Designing an antibody against a bacterioferritin-associated ferredoxin

The target is a bacterioferritin-associated ferredoxin from Chitinivorax, or possibly one domain of it.

Target sequence: MSVLIIDRCVCRQRTFAELLQVALEWDGDVDCVMLLTGAGLQCGRCRPWLRQALQQRVPEIVVDLAGQRDATVLVAHFSNPSSTP

The site is largely helical. It combines Trp26, Cys32, Leu35 and Leu36 with charged residues such as Arg12, Asp29 and Asp31, and extends to a loop bearing Gly38 and Leu41.

The binder is an antibody Fv that starts as: VH: QVQLVQSGAEVKKPGASVKVSCKASGYTFTDYFIHWVRQAPGQGLEWMGTIFPKNGKTNYAQKFQGRVSMTRDTSTSTVYMELSSLRYEDTAVYYCARFAPWGIPEEDEDNDDNREYWGQGTLVTVSS VL: QSVLTQPASVSGSPGQSITISCTGTSSEFRYDNSVSWYQQHPGKAPKLMIYEVSKRPSGVSSRFSGSKSGNTASLTISGLQAEDEADYYCFSLDSKIRFVFGGGTKLTVL

Co-folded model of the target and the binder:
């Protein structure tokens, strides 16, 4: 079984670790962090996992690809450092 | 529809403090940052700091640390900027503004341009 | 406090094109798509002309365009008109999530 680690908003090249620091400094939610840094505002594909990472206060989300209907799309997007929208 | 209306002009002596108000209307006050930017006569725009009205958290430009305080009152949708230990070079027009550097793809407004709104400015003159 | 570098003044004749440069450090341009340009007429608040390097807000003429290469952003105004005479400021978000304006450029239309 393969896993995918999602640790950044690829379209803006923002890591969840740095976005957690922004959220801590501003005591802010995902909307606050997106407005400050632009994360999730170009392509939006990272938003669900960014929200989860901020809620759980973790720098990455581990996604089990078994049973994922969109696994190929997820891997293509998050495994390519310069994915385009 | 969105408006930022600031308090009136002030004249202060060196060493005093000034507190400028900025009343917001036409949008959900707690959802957007408010920034303070000043402009001395004949000079450029200078960012002073930012407040997030939802929680009151602030971030100030290093130049103003220790002299500036930004606060808000969510019940009146108003932010305040207080600058202390005034000097002659603090003579400027002080603006509150709601702006962000990023567009938001799901906004219907368009334009909005309209992601940015400025108050009318408050002239503060520091004179002996 | 840091300030992005702009020429103090530029000028052009009606109908011509002009370009205003804005240069910063890597730290000042850490969020590389955060560049905005503001137009300010005397006595008025600034108006947003370009955001995210090259995007125009609704209502801004297509005569205004923006670009960036390395640590230099540019605002280009084509088909100059008298009402374009104003001060122009670039703006970015730096590595500490602080907002940085350029020193401003006075555009004269002759």
């Amino acid at each position: 079984m393969s896993v995918l680690i999602i640790d950044r908003c690829v379209c803006r090249q923002r890591t969840f670790a740095e976005l957690l620091q922004v959220a801590l400094e501003w005591d802010g939610d995902v909307d606050c962090v997106m407005l400050l840094t632009g994360a999730g505002l170009q392509c939006g594909r990272c938003r669900p996992w960014l929200r989860q990472a901020l809620q759980q206060r973790v720098p990455e989300i581990v996604v089990d690809l078994a049973g994922q209907r969109d696994a190929t799309v997820l891997v293509a997007h998050f495994s390519n450092p310069s994915s385009t929208p | 529809q969105v408006q930022l209306v600031q308090s009136g002009a002030e004249v202060k002596k060196p060493g005093a403090s000034v507190k400028v108000s900025c009343k917001a209307s036409g949008y959900t006050f707690t959802d957007y940052f408010i920034h303070w930017v000043r402009q001395a006569p004949g000079q450029g725009l200078e960012w002073m700091g930012t407040i997030f009205p939802k929680n009151g958290k602030t971030n100030y430009a290093q130049k103003f640390q220790g002299r500036v305080s930004m606060t808000r009152d969510t019940s009146t949708s108003t932010v305040y900027m207080e600058l202390s230990s005034l000097r002659y070079e603090d003579t400027a027009v002080y603006y509150c503004a709601r702006f962000a550097p990023w567009g938001i793809p799901e906004e219907d407004e368009d334009n909005d341009d309209n992601r940015e709104y400025w108050g009318q400015g408050t002239l503060v003159t520091v004179s002996s | 406090q840091s300030v992005l570098t702009q020429p103090a003044s530029v000028s052009g004749s009606p109908g011509q094109s002009i370009t205003i440069s804005c240069t910063g450090t890597s730290s000042e341009f850490r969020y590389d798509n955060s560049v905005s340009w503001y137009q300010q007429h005397p006595g008025k608040a600034p108006k947003l002309m370009i955001y995210e390097v090259s995007k125009r807000p609704s209502g801004v003429s297509s005569r205004f365009s923006g670009s960036k290469s390395g640590n230099t952003a540019s605002l280009t105004i084509s088909g100059l008109q008298a009402e374009d005479e104003a001060d122009y400021y670039c703006f970015s978000l730096d590595s500490k999530i602080r907002f940085v304006f350029g020193g401003g450029t006075k555009l004269t239309v002759l």

Binder residues are marked HC (heavy chain) or LC (light chain), and unmarked residues are the target's. Numbering runs sequentially along each chain and follows no antibody scheme. All structures and binding outcomes here come from computation, and none has been measured.

1. What does HC Phe52→Tyr do, where the original CDR-H2 ring rests against Trp26 and Cys32? The mutation is predicted to boost binding, and this variant becomes the running best. Tyrosine keeps both contacts and adds a hydrogen bond to Asp29, so its hydroxyl probably suits the acidic rim of this hydrophobic patch.

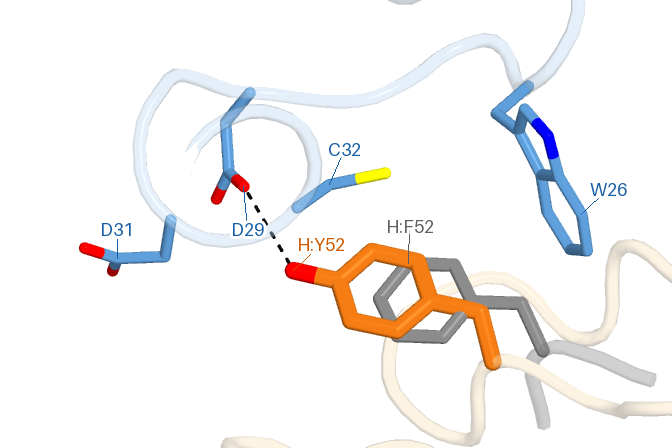
HC Phe52→Tyr is shown with the old side chain in gray, the new in orange, and target Trp26, Asp29, Asp31 and Cys32 in blue. Each close-up shows one of several predicted models, with close polar atoms joined by dashes; the text counts only contacts that most of the models share.

2. How does HC Tyr32→Met fare, replacing a CDR-H1 residue that only grazes Leu35? Predicted binding is about the same, so the running best stands. Methionine sits more firmly against Leu35, but HC Tyr52 loses its hydrogen bond to Asp29, and the two effects may cancel.

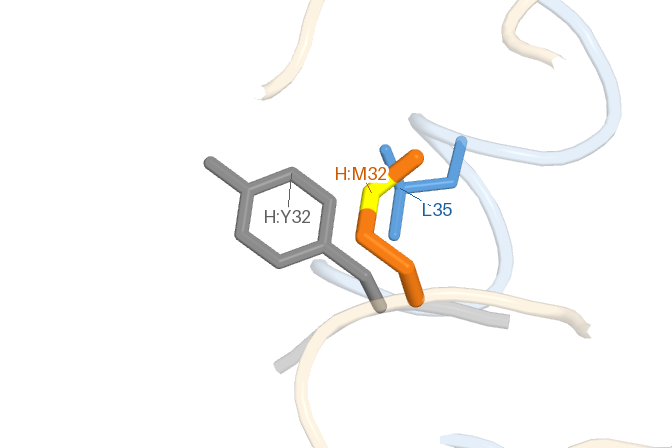
HC Tyr32→Met is shown beside target Leu35.

3. What happens when HC Phe33→Leu, HC Asn55→Asp, HC Lys57→Arg and LC Tyr31→Arg come together? HC Phe33 contacts Trp26, Cys32, Leu35 and Leu36, while HC Asn55 hydrogen-bonds to the backbone of Trp26 and Asp27. HC Lys57 lies against Trp26, and LC Tyr31 against Arg14. The set is predicted to diminish binding greatly and is dropped. No reliable complex emerges to show new contacts. Placing aspartate near Asp27 and arginine near Arg14 could cause repulsion, but no mutation can be singled out.

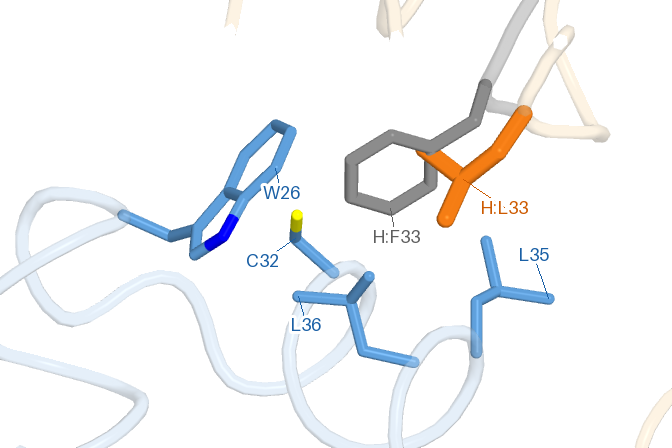
HC Phe33→Leu is shown with target Trp26, Cys32, Leu35 and Leu36.

4. What comes of HC Asp31→Ile, at a CDR-H1 position that brushes Leu35? Computed binding hardly moves, and the running best stays. Isoleucine makes only faint contact with Asp31 and Leu35, which suggests the position is too peripheral to bury a hydrophobic side chain.

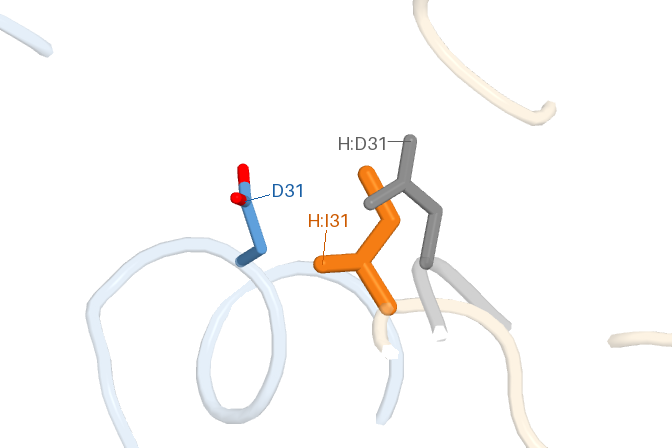
HC Asp31→Ile is shown near the target's own Asp31.

5. How do HC Tyr52→His, HC Asn55→Ser, HC Ile104→Ser and LC Arg30→Glu fare together? HC Tyr52 engages Trp26, Cys32 and Asp29, and HC Asn55 bonds to the backbone of Trp26 and Asp27. HC Ile104 skims Leu41, as LC Arg30 does Glu18. Binding is predicted to diminish sharply, so the variant is set aside. Its placement on the target is uncertain, though the shorter CDR-H2 side chains may fail to reach their hydrogen-bond partners.

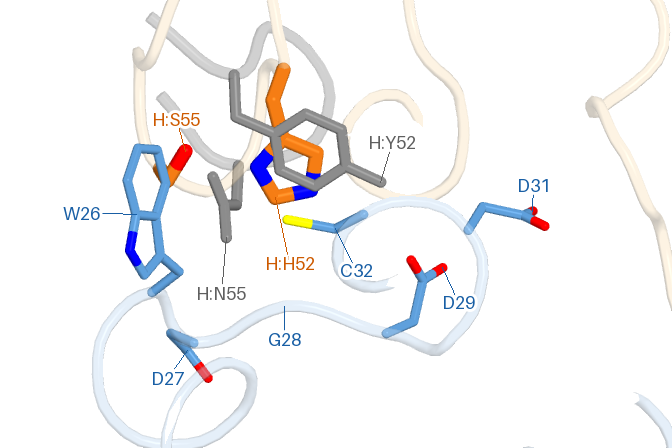
HC Tyr52→His and HC Asn55→Ser are shown with target Trp26, Asp27, Asp29 and Cys32.

6. What follows from HC Asn55→Arg, HC Gly103→Lys and LC Ser95→Arg? Of the old residues, only HC Asn55 has steady contacts, its bonds to the backbone of Trp26 and Asp27. The trio is predicted to diminish binding and is not kept. HC Arg55 forms a salt bridge with Asp27, and HC Lys103 grazes Leu41. LC Arg95 pairs with Glu18 and bonds to the Gln13 backbone, but lies against the similarly charged Arg14. The antibody shifts, losing HC Trp102's bond to the Leu36 backbone and LC Tyr31's contact with Arg14. The new salt bridges apparently do not repay these costs.

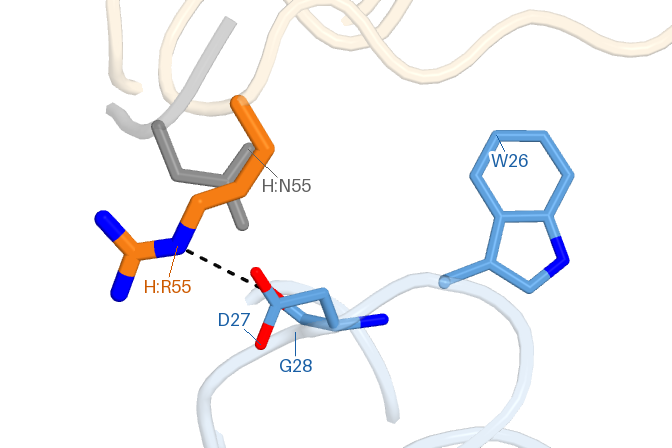
HC Asn55→Arg is shown with target Trp26, Asp27 and Gly28.

7. What about HC Phe33→Leu, HC Pro101→Leu and HC Asp112→Glu? The phenylalanine touches Trp26, Cys32, Leu35 and Leu36, while neither CDR-H3 residue has a lasting contact. This combination is predicted to boost binding and becomes the running best. HC Leu33 rests on just Leu35 and Leu36, HC Leu101 brushes the same pair, and HC Glu112 finds no steady partner. LC Ile97 gains contact with Val22, while HC Pro105 loosens from Leu41. The two leucines may fit the aliphatic patch better, although their contributions cannot be separated. The result also shows that HC Leu33, present in variant 3, can be tolerated.

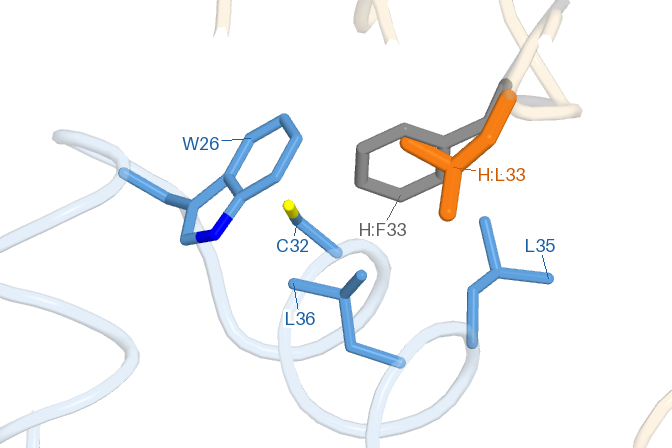
HC Phe33→Leu is shown among target Trp26, Cys32, Leu35 and Leu36.

8. What is the effect of HC Tyr32→Phe, HC Thr58→Ala, HC Pro105→Leu and LC Asn33→His? The old residues lightly touch, in order, Leu35, Trp26, Leu41 with Gln42, and Arg12. Together the mutations are predicted to boost binding, and all four enter the running best. Their contacts remain light, with HC Leu105 also reaching Arg47. Elsewhere, HC Lys54 gains a salt bridge to Asp31, and LC Lys55 no longer sits close to the positive Arg12. The benefit may therefore be indirect, through better charge matching.

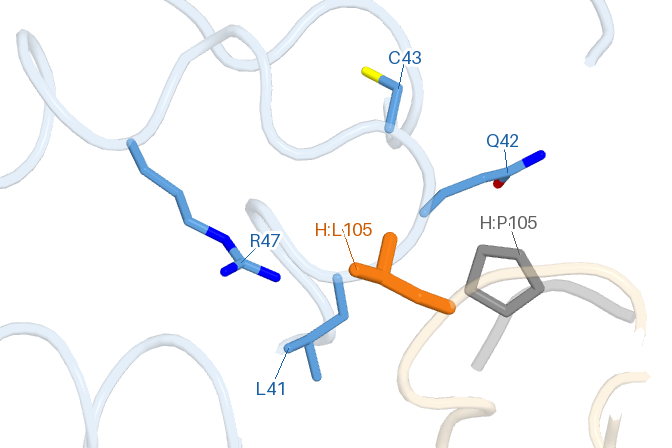
HC Pro105→Leu is shown with target Leu41, Gln42, Cys43 and Arg47.

9. Where do HC Tyr52→Arg, HC Ala58→Thr and HC Gly103→Glu lead? The tyrosine lies against Trp26, Asp29 and Cys32 and hydrogen-bonds to Asp29. HC Ala58 just reaches Trp26, and HC Gly103 skims Arg12 and Leu41. Predicted binding is greatly diminished, and the running best holds. There is no dependable structure to inspect, but losing the ring at HC position 52 is a plausible cause.

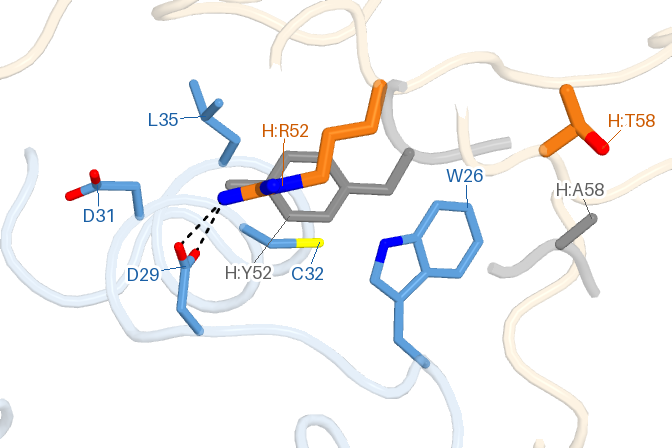
HC Tyr52→Arg and HC Ala58→Thr are shown with target Trp26, Asp29, Asp31 and Cys32.

10. What if HC Tyr52→Arg comes with LC Asp32→Glu and LC Arg98→Thr instead? The tyrosine again starts against Trp26, Asp29 and Cys32, while LC Asp32 grazes Arg14 and LC Arg98 grazes Glu25. These mutations are also predicted to diminish binding severely and are discarded. The complex is again uncertain. Suspicion falls on the shared arginine, which may replace a flat ring poorly despite the nearby acids, but neither variant isolates it.

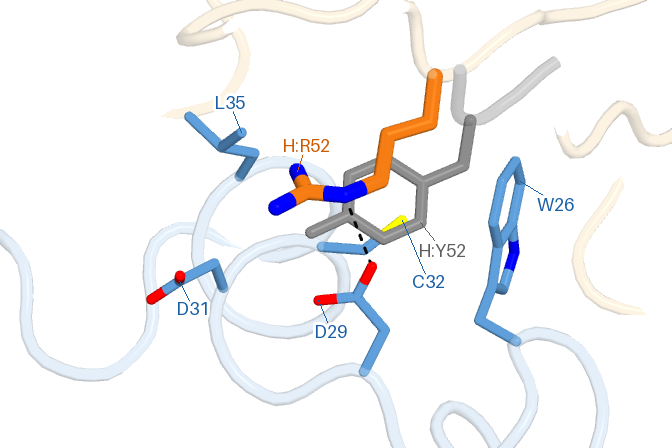
HC Tyr52→Arg is shown with target Trp26, Asp29, Cys32 and Leu35.

11. What does HC Trp102→Val do alone? This CDR-H3 tryptophan spans Arg12, Thr37, Gly38 and Leu41 and hydrogen-bonds to the Leu36 backbone. The mutation is predicted to diminish binding by a wide margin, so tryptophan stays. Valine retains only Thr37 and Gly38. It is probably too small to cover this surface, and its side chain cannot donate a hydrogen bond.

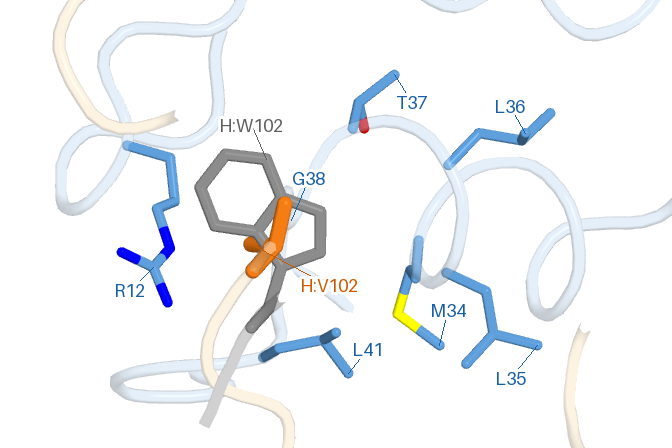
HC Trp102→Val is shown with target Arg12, Leu36, Thr37, Gly38 and Leu41.

12. How does the reversal HC Leu105→Pro fare, given leucine's faint contacts with Leu41, Gln42 and Arg47? Modelled binding is roughly level, and the running best keeps leucine. Proline settles against Leu41, so either residue seems to serve, and the gain in variant 8 probably owes more to its other mutations.

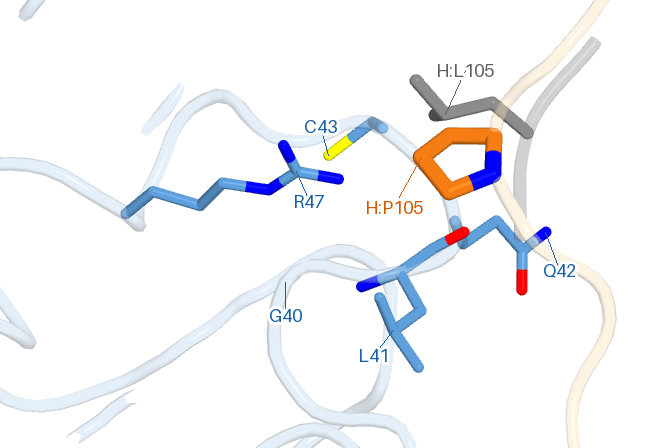
HC Leu105→Pro is shown with target Leu41, Gln42 and Arg47.

13. And the reversal HC Tyr52→Phe, where tyrosine meets Trp26 and Cys32 and bonds to Asp29? Removing the hydroxyl is predicted to diminish binding, so tyrosine remains. Phenylalanine contacts Asp29, Asp31, Cys32 and Leu35, without the hydrogen bond or the Trp26 contact. HC Asn55 loses its bond to the Asp27 backbone, and HC Trp102 trades packing against Arg12 for Leu36. Taken with variant 1, this suggests that the hydroxyl helps, perhaps partly by positioning the ring.

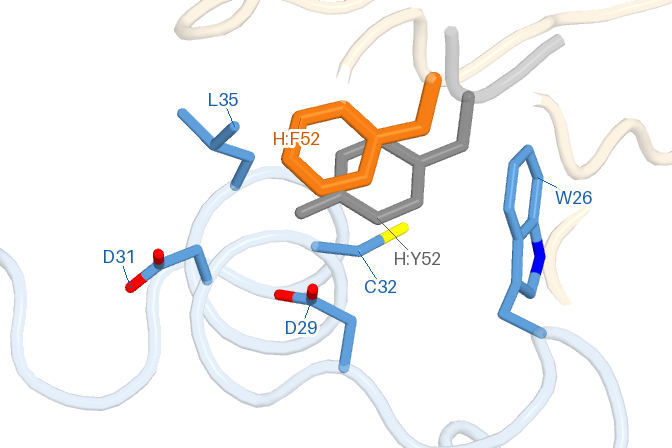
HC Tyr52→Phe is shown with target Trp26, Asp29, Asp31, Cys32 and Leu35.

14. What results from HC Tyr52→Pro, HC Asn59→Tyr, HC Trp102→Met and LC Arg98→Asn? HC Tyr52 engages Trp26, Asp29 and Cys32, and HC Asn59 also lies against Trp26. HC Trp102 covers Arg12, Thr37, Gly38 and Leu41 and bonds to Leu36, while LC Arg98 brushes Glu25. Binding is predicted to diminish steeply, and the variant is dropped. It cannot be placed reliably on the target. Removing both aromatic residues is a likely cause, given variants 11 and 13.

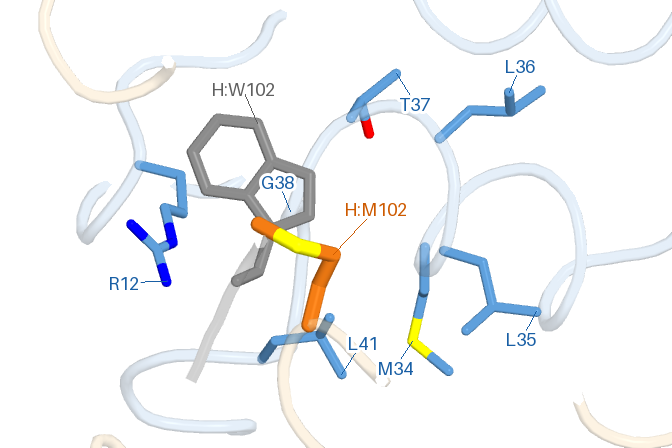
HC Trp102→Met is shown with target Arg12, Leu36, Thr37, Gly38 and Leu41, with the variant laid onto the earlier design's pose.

15. What does HC Asn59→Asp do, where asparagine rests against Trp26? Predicted binding is essentially unchanged, and the running best stands. Aspartate keeps the Trp26 contact but sits near the negative Glu25, and HC Trp102 loses its bond to the Leu36 backbone. The contacts do not explain why these apparent costs make so little difference.

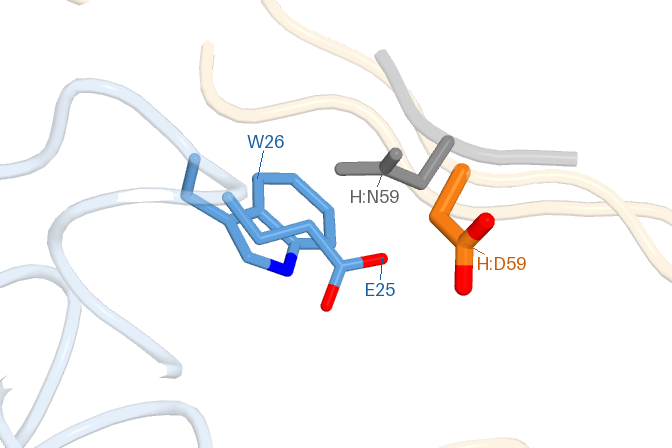
HC Asn59→Asp is shown with target Glu25 and Trp26.

The overall best is variant 8, which carries HC Tyr32→Phe, HC Phe33→Leu, HC Phe52→Tyr, HC Thr58→Ala, HC Pro101→Leu, HC Pro105→Leu, HC Asp112→Glu and LC Asn33→His. It is predicted to bind far better than the starting design, with moderate confidence in the modelled interface.

Final sequence: VH: QVQLVQSGAEVKKPGASVKVSCKASGYTFTDFLIHWVRQAPGQGLEWMGTIYPKNGKANYAQKFQGRVSMTRDTSTSTVYMELSSLRYEDTAVYYCARFALWGILEEDEDNEDNREYWGQGTLVTVSS VL: QSVLTQPASVSGSPGQSITISCTGTSSEFRYDHSVSWYQQHPGKAPKLMIYEVSKRPSGVSSRFSGSKSGNTASLTISGLQAEDEADYYCFSLDSKIRFVFGGGTKLTVL

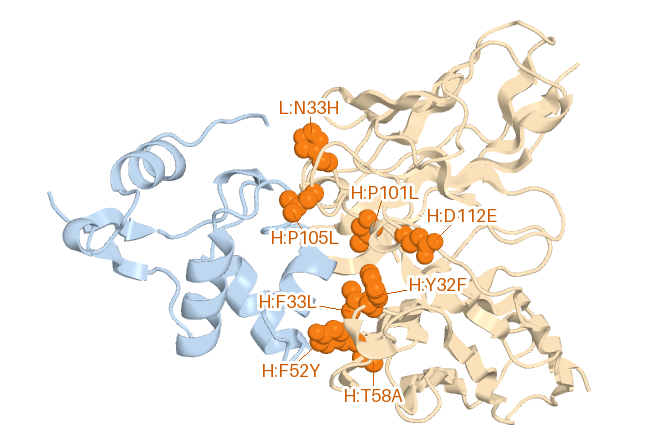
The whole final complex is shown with the target in pale blue, the binder in pale orange, and side chains that differ from the start as orange spheres.

What does this target want from a binder? The predictions favor two aromatic anchors, each supported by single mutations. Tyrosine at HC 52 meets Trp26 and Cys32 while bonding to Asp29, and tryptophan at HC 102 spans Arg12, Thr37, Gly38 and Leu41.

Support for the other positions is less direct. In the favored model, aliphatic HC Leu33 and LC Ile97 cover Val22, Leu35 and Leu36 between them. HC Thr50, HC Lys57 and HC Asn59 flank Trp26, and the neutral amide of HC Asn55 suits the nearby backbone. HC Lys54 pairs with Asp29 and Asp31, LC Glu52 pairs with Arg12, and LC Tyr31 rests on Arg14. HC positions 31, 32, 59 and 105 tolerate the single mutations tried there.

The predictions disfavor shrinking HC Trp102 or taking the hydroxyl or ring from HC Tyr52. They also suggest caution about replacing HC Asn55, though it changes only alongside other residues, and about adding salt bridges at the expense of existing backbone bonds and packing.